# Nanobody recognition of a helical surface on a DUF86 protein

A helical surface that mixes glutamates and histidines with nonpolar side chains poses a double problem: a binder must cover the nonpolar groups while leaving the polar ones with water or hydrogen-bond partners. The target here, a DUF86 domain-containing protein from Alphaproteobacteria, presents such a surface to a 119-residue nanobody. All structures and effects described are predicted, and none comes from measurement.

Target sequence: MPSKASDPYRRLIDIRDNIRFAHSFVEGLTYEAFSGNLLVFYGVTRRLEIISEASRGLPAELKERHSHIQWSAIAGAGNVYRHDNVYRHDYEAVERRLIWGTIHERLPELLAVVEQELAGSSE

Starting nanobody: QVQLQESGGGLVQSGGSLRLSCAASRNRVYFYIMGWYRQAPGNQRELVASISLAGKTNYVDSVKGRFTISRDIAENTVYLQMNSLNPEDTAVYYCKGEYYKGIDPYDYWGKGTQVTVSS

Predicted starting complex, target first:
Amino acid sequence: MPSKASDPYRRLIDIRDNIRFAHSFVEGLTYEAFSGNLLVFYGVTRRLEIISEASRGLPAELKERHSHIQWSAIAGAGNVYRHDNVYRHDYEAVERRLIWGTIHERLPELLAVVEQELAGSSE
Amino acid sequence: QVQLQESGGGLVQSGGSLRLSCAASRNRVYFYIMGWYRQAPGNQRELVASISLAGKTNYVDSVKGRFTISRDIAENTVYLQMNSLNPEDTAVYYCKGEYYKGIDPYDYWGKGTQVTVSS
């Protein structure tokens, strides 16, 4: 019986594609433009939710091969933005900075890992 | 210090090809945009091609159809395949990486590699 939840290849594809979507959504923006754009914000946070969920389903052995990735931070990134207080400017400024940092610092490193694993799987 | 290391330059006859590569010499800085710039003697440095993590490419008009930028994300490396070279392509080619620390943007430049196209 095939199971989409147990297929690490499909999860890697989901992570890869959604990292690329997140980057495309912010391409050309300054942080200030990103921070003031609710449409881009929701687009990106939805990408982070998908990435977080797919990462939680990756095999432990895969994660152990790449211990430089903060896997618990990746797994939790999609949860930060589900609360009603996400829409309040005072608290959202800190969280928008964290999203920006996730997009530009953590996701590129994760993408490199995902690409390495996908190249190995195609053999 | 992170350094970008270009390679693949050299002397080639008109109509020939070269492939440039650029890798970070010390890993852990991953660039959200990488690109190639060139500077001929007496001229300003100009963009040749760039590529984002999403795979979006940009080219200066004079190289479209002849040059192809590509990126190996796993190896943190960017390439420039240069075909149908002509003497006007003679220049020092520089690799550039754009990255963020927090919300602050930064640029990193390589030291350059010479490309010389003889007629």

Numbering is sequential along each chain and follows no antibody scheme. Each mutant is made from the baseline, the best design up to that point, and compared with it.

## The three CDR loops

The mutant with arginine in place of Ser52 and lysine in place of Tyr100 is predicted to be a far weaker binder than the starting design. In that baseline, Ser52 of CDR2 grazes target Glu27, and Tyr100 of CDR3 rests against target Trp100 and His104. The mutant cannot be placed reliably on the target. Lost aromatic packing and crowding at position 52 are both plausible causes.

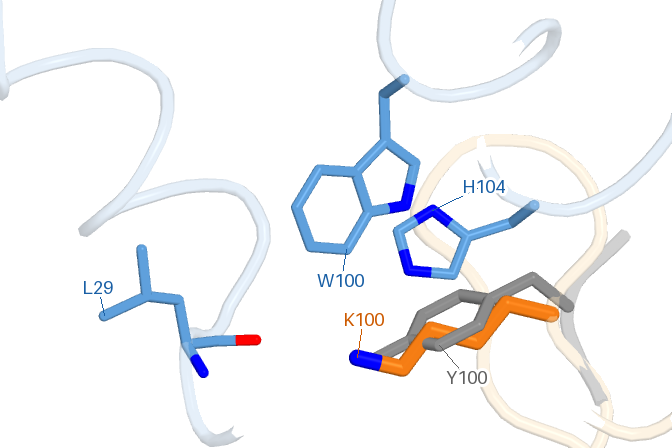
Lysine in place of Tyr100, overlaid on the baseline pose, with the old side chain gray, the new one orange, and target Leu29, Trp100 and His104 blue. In every panel, a dashed line is a polar contact in that particular model; the text goes by what most predictions agree on, which may be fewer bonds.

The computed affinity with tyrosine in place of both Leu53 and Ile103, plus asparagine in place of Lys56, falls far short of the baseline's. Leu53 ordinarily lies against target His23 and Pro108, Lys56 against target Glu27, and Ile103 against target Tyr31, Arg97 and Trp100. No dependable complex emerges. The rings may be too bulky, or a positive charge near the glutamate may be missed.

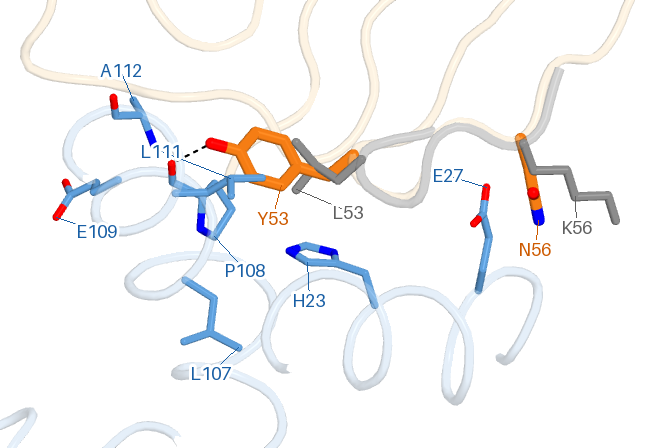
Tyrosine in place of Leu53 and asparagine in place of Lys56, with target residues including His23, Glu27 and Pro108.

With isoleucine in place of Arg28, the modelled complex seems much more loosely bound. Arg28 of CDR1 contacts target His68, whereas the mutant has no well-defined binding position. This single mutation suggests that a short, branched hydrocarbon cannot substitute for arginine's reach or charge.

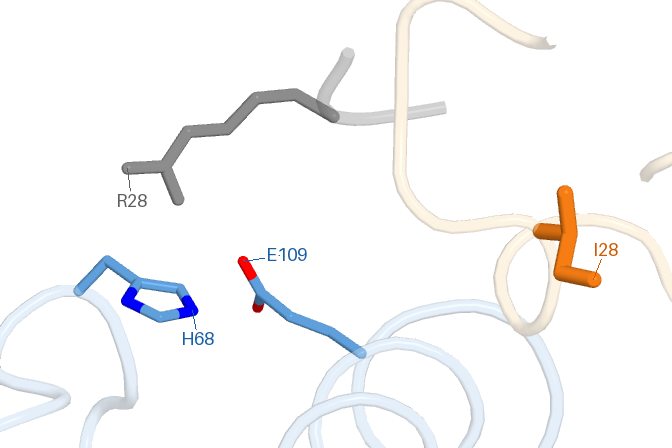
Isoleucine in place of Arg28, overlaid on the baseline pose beside target His68 and Glu109.

Carrying threonine in place of Ser52, leucine in place of Lys56 and arginine in place of Tyr100, the nanobody is expected to bind far worse than the baseline. The mutations alter both side chains that touch target Glu27 and remove the ring beside target Trp100 and His104. The resulting pose is too uncertain to show new contacts, and the loss cannot be assigned to one position.

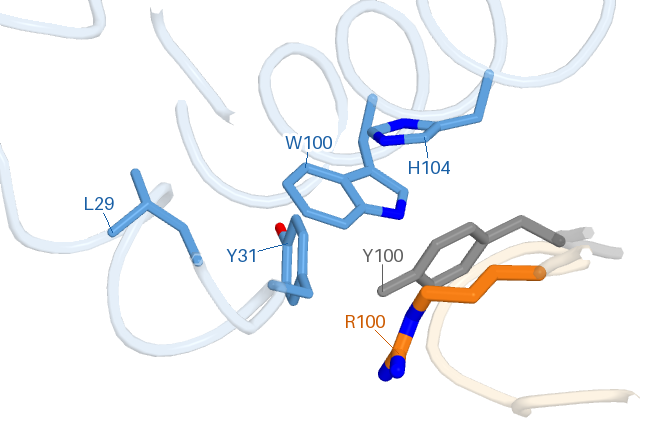
Arginine in place of Tyr100, overlaid on the baseline pose near target Tyr31, Trp100 and His104.

## CDR2 and CDR3 beside the target glutamates

The mutant with serine in place of Ala54 is predicted to be the stronger binder and becomes the baseline. Ser54 keeps alanine's contact with target Ser24 and adds a hydrogen bond to target Glu27, while neighbouring Leu53 now also reaches target Leu111. The hydroxyl probably suits this spot because it offers the carboxylate a donor with little added bulk.

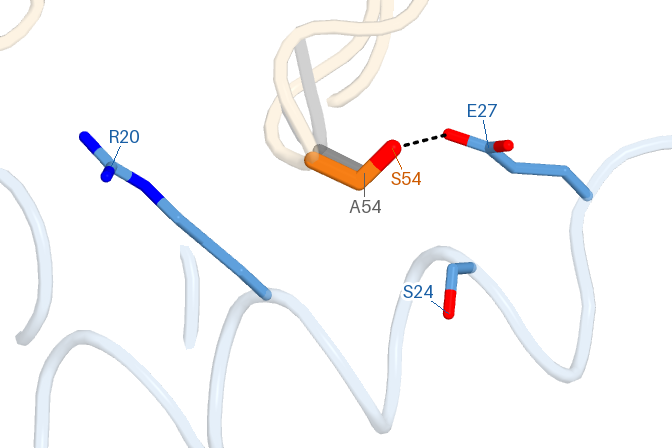
Serine in place of Ala54, with target Arg20, Ser24 and Glu27.

The predicted affinity with glycine in place of Ile103 roughly equals that of the baseline, which is retained. Side-chain packing against target Tyr31, Arg97 and Trp100 disappears. Instead, the Gly103 backbone hydrogen-bonds to target Glu105, which binder Tyr100 now also touches. The gains and losses appear to cancel.

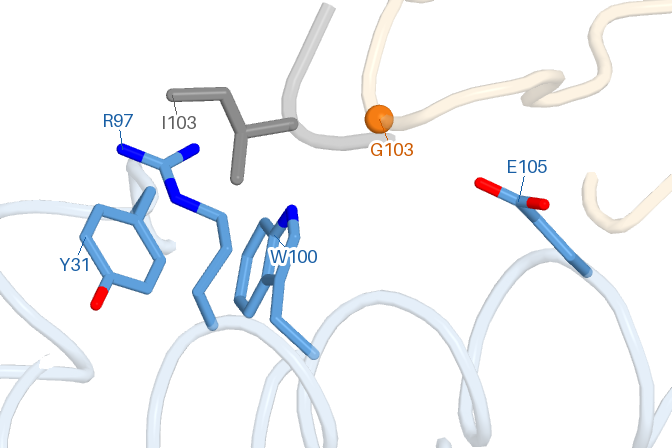
Glycine in place of Ile103, with target Tyr31, Arg97, Trp100 and Glu105.

With threonine in place of Ser52 and alanine in place of Ser54, the modelled complex seems more loosely bound. In the current baseline, both serines hydrogen-bond to target Glu27. Thr52 merely rests against it, and Ala54 contacts target Arg20 and Ser24. Depriving the carboxylate of both donors is the likely cost.

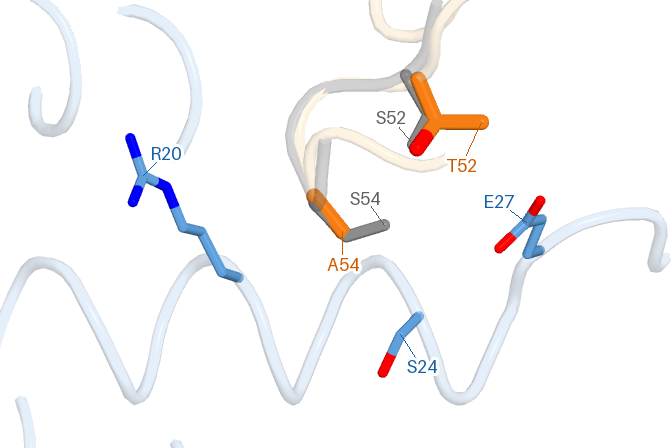
Threonine in place of Ser52 and alanine in place of Ser54, with target Arg20, Ser24 and Glu27.

Carrying isoleucine in place of Leu53 and alanine in place of Ser54, the nanobody is expected to bind much like the baseline, and neither mutation is kept. Ile53 preserves leucine's contacts with target His23, Pro108 and Leu111. Ala54 still touches target Ser24 but loses the bond to target Glu27. Isoleucine may compensate, although the contacts do not show how.

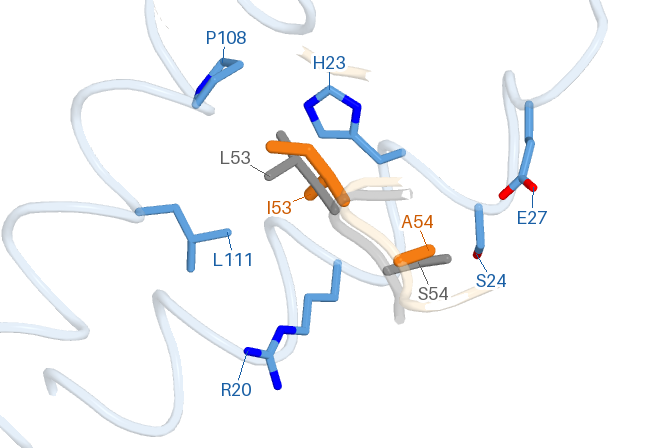
Isoleucine in place of Leu53 and alanine in place of Ser54, with target His23, Ser24, Glu27, Pro108 and Leu111.

## CDR1 and CDR3 around target His104

The mutant with valine in place of Tyr30, histidine in place of Tyr32 and glutamine in place of Gly102 is predicted to be the weaker binder. Tyr30 spans target Pro108, Glu109 and Ala112, but valine reaches only the proline. His32 only brushes target His104, against which Tyr32 packs. Gln102 keeps the backbone hydrogen bond to target Glu105 and adds one to target Trp100, apparently too little to offset the reduced CDR1 coverage.

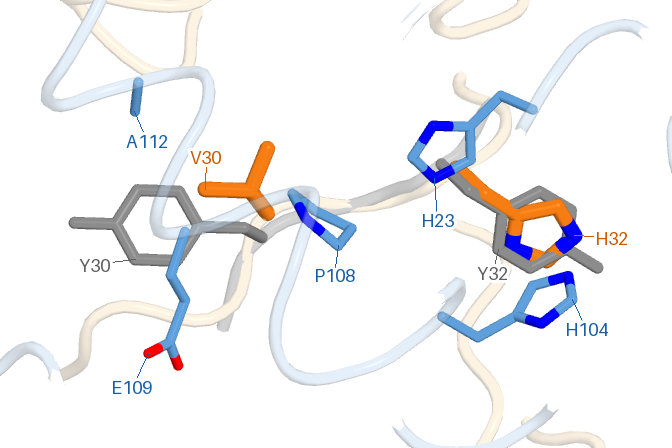
Valine in place of Tyr30 and histidine in place of Tyr32, with target His104, Pro108, Glu109 and Ala112.

The computed affinity with phenylalanine in place of Tyr32 and tyrosine in place of Gly102 trails the baseline's. Phe32 retains contact with target His104 and also meets target His23 and Glu27, while Tyr102 keeps the backbone bond to target Glu105. These contacts do not explain the decline, though the loop may depend on glycine's conformational freedom.

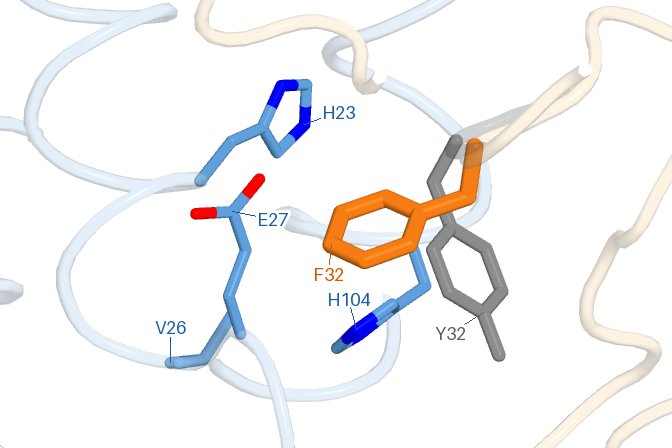
Phenylalanine in place of Tyr32, with target His23, Val26, Glu27 and His104.

With leucine in place of both Arg28 and Ile103, and alanine in place of Tyr32, the modelled complex seems far looser. In the baseline, Arg28 only skims target His68, Tyr32 meets target His104, and Ile103 lies against target Tyr31, Arg97 and Trp100. The mutant adopts no trustworthy pose, and the contributions of its mutations cannot be separated.

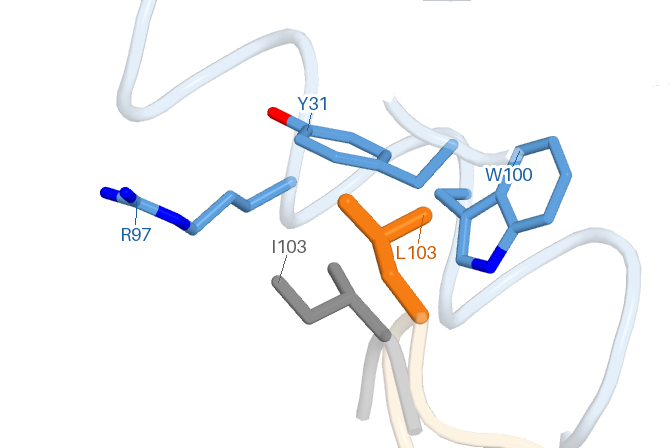
Leucine in place of Ile103, overlaid on the baseline pose beside target Tyr31, Arg97 and Trp100.

Carrying alanine in place of Ile33 and arginine in place of Tyr99, the nanobody is expected to bind better, and both mutations join Ser54 in the baseline. Neither position touches the target consistently, before or after, so direct contacts do not account for the gain. An effect on loop shape or on long-range attraction to the target's glutamates is possible.

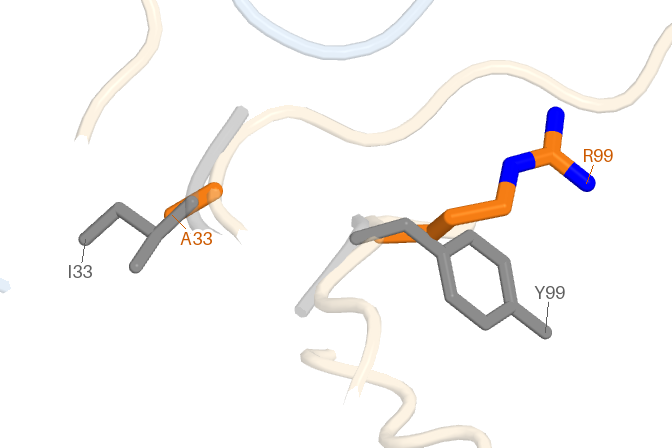
Alanine in place of Ile33 and arginine in place of Tyr99, with no target residue near enough to draw.

## Side-chain size across the loops

The mutant with glycine in place of Ser54 and threonine in place of Tyr100 is predicted to be much the weaker binder. Baseline Ser54 touches target Arg20 and Ser24 and hydrogen-bonds to target Glu27, while Tyr100 covers target Trp100 and His104. Without that serine hydroxyl and aromatic ring, no convincing arrangement is found. Either loss could contribute.

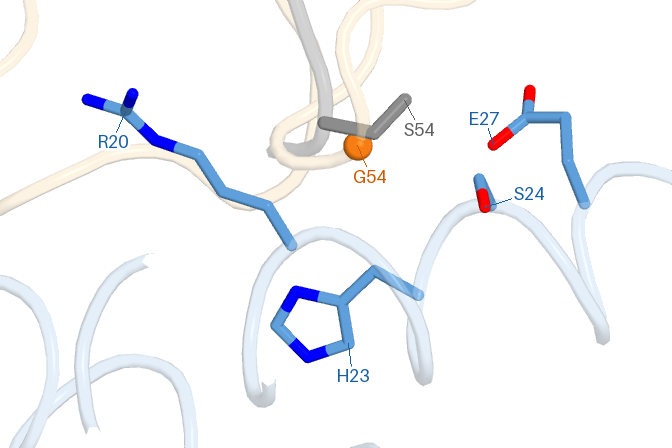
Glycine in place of Ser54, with target Arg20, His23, Ser24 and Glu27.

The predicted affinity with alanine in place of Tyr32, glutamate in place of Ser52 and leucine in place of Ile103 lies far below the baseline's. The mutations remove the ring at target His104, swap a hydrogen-bond donor to target Glu27 for a like charge, and reshape the side chain facing target Tyr31, Arg97 and Trp100. Repulsion is a reasonable suspect, but no reliable pose is available to confirm it.

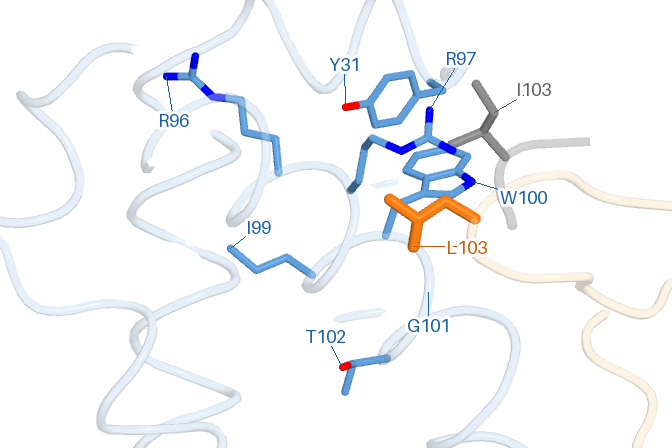
Leucine in place of Ile103, overlaid on the baseline pose, with target residues including Tyr31, Arg97 and Trp100.

With glycine in place of Tyr32, the modelled complex seems much more loosely bound. The side chain that meets target His104 is gone, and the nanobody's placement becomes uncertain. In this baseline, the ring appears to support either the interface or the shape of CDR1.

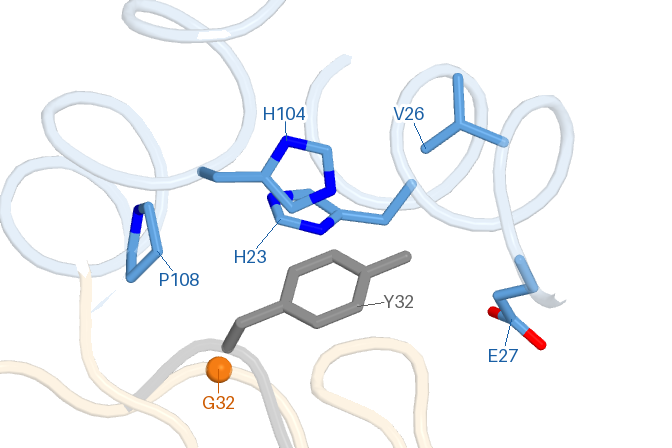
Glycine in place of Tyr32, overlaid on the baseline pose near target His23, Glu27 and His104.

Carrying glycine in place of both Tyr32 and Ile103, and asparagine in place of Asp104, the nanobody is expected to bind better and becomes the baseline. Gly32 gives up the contact with target His104, and binder position 104 makes no lasting contact in either form. Gly103 trades isoleucine's packing for backbone hydrogen bonds to target Trp100 and Glu105, and binder Tyr100 gains contact with that glutamate.

Gly32 alone is strongly unfavorable, and Gly103 alone is neutral in an earlier baseline, so the benefit seems to depend on context. A more flexible, less acidic CDR3 may settle in a way that makes the CDR1 ring dispensable.

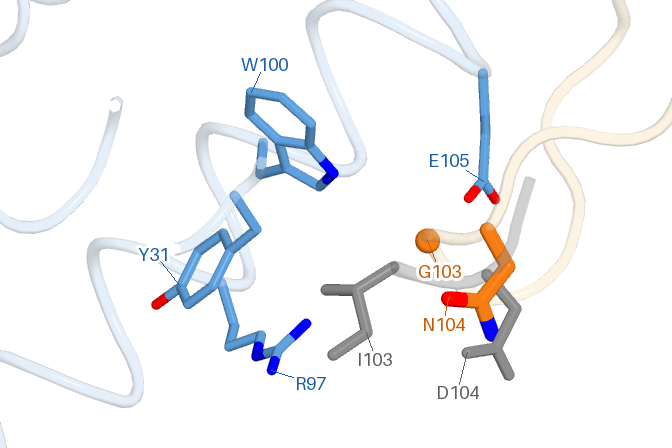
Glycine in place of Ile103 and asparagine in place of Asp104, with target Tyr31, Arg97, Trp100 and Glu105.

## The complete interface

The best design combines Gly32, Ala33, Ser54, Arg99, Gly103 and Asn104. It is predicted to bind far better than the starting nanobody, with a confidently modelled interface.

Final nanobody: QVQLQESGGGLVQSGGSLRLSCAASRNRVYFGAMGWYRQAPGNQRELVASISLSGKTNYVDSVKGRFTISRDIAENTVYLQMNSLNPEDTAVYYCKGERYKGGNPYDYWGKGTQVTVSS

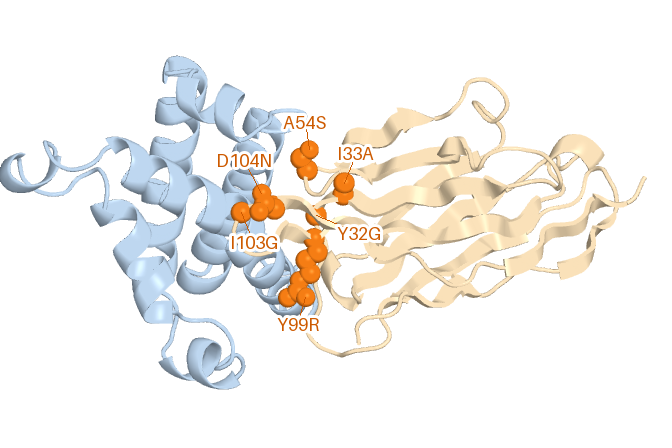
The final complex, with the target pale blue, the binder pale orange, and side chains that differ from the start as orange spheres.

In CDR2, the predictions favor small hydrogen-bond donors, Ser52 and Ser54, facing target Glu27. Between them belongs an aliphatic side chain, leucine or perhaps isoleucine, against target His23, Pro108 and Leu111. In CDR1, they favor the long Arg28 at target His68 and the aromatic Tyr30 across target Pro108, Glu109 and Ala112. Framework Ile73 and Ala74, untested by mutation, together cover target Leu111, Ala112, Glu115 and Gln116, with a backbone hydrogen bond to the last.

In CDR3, the favored arrangement sets aromatic Tyr100 against target Trp100, His104 and Glu105, while binder Gly102 and Gly103 supply backbone hydrogen bonds. Ala33 and Arg99 are best kept together, despite lacking steady contacts.

The predictions argue against isoleucine at binder position 28 and against removing Tyr32 without the accompanying CDR3 mutations. On evidence from combined mutations only, they also disfavor replacing binder Tyr100 with a nonaromatic residue, shrinking Tyr30, enlarging Gly102, putting a charge at position 52, or losing both hydrogen bonds to target Glu27.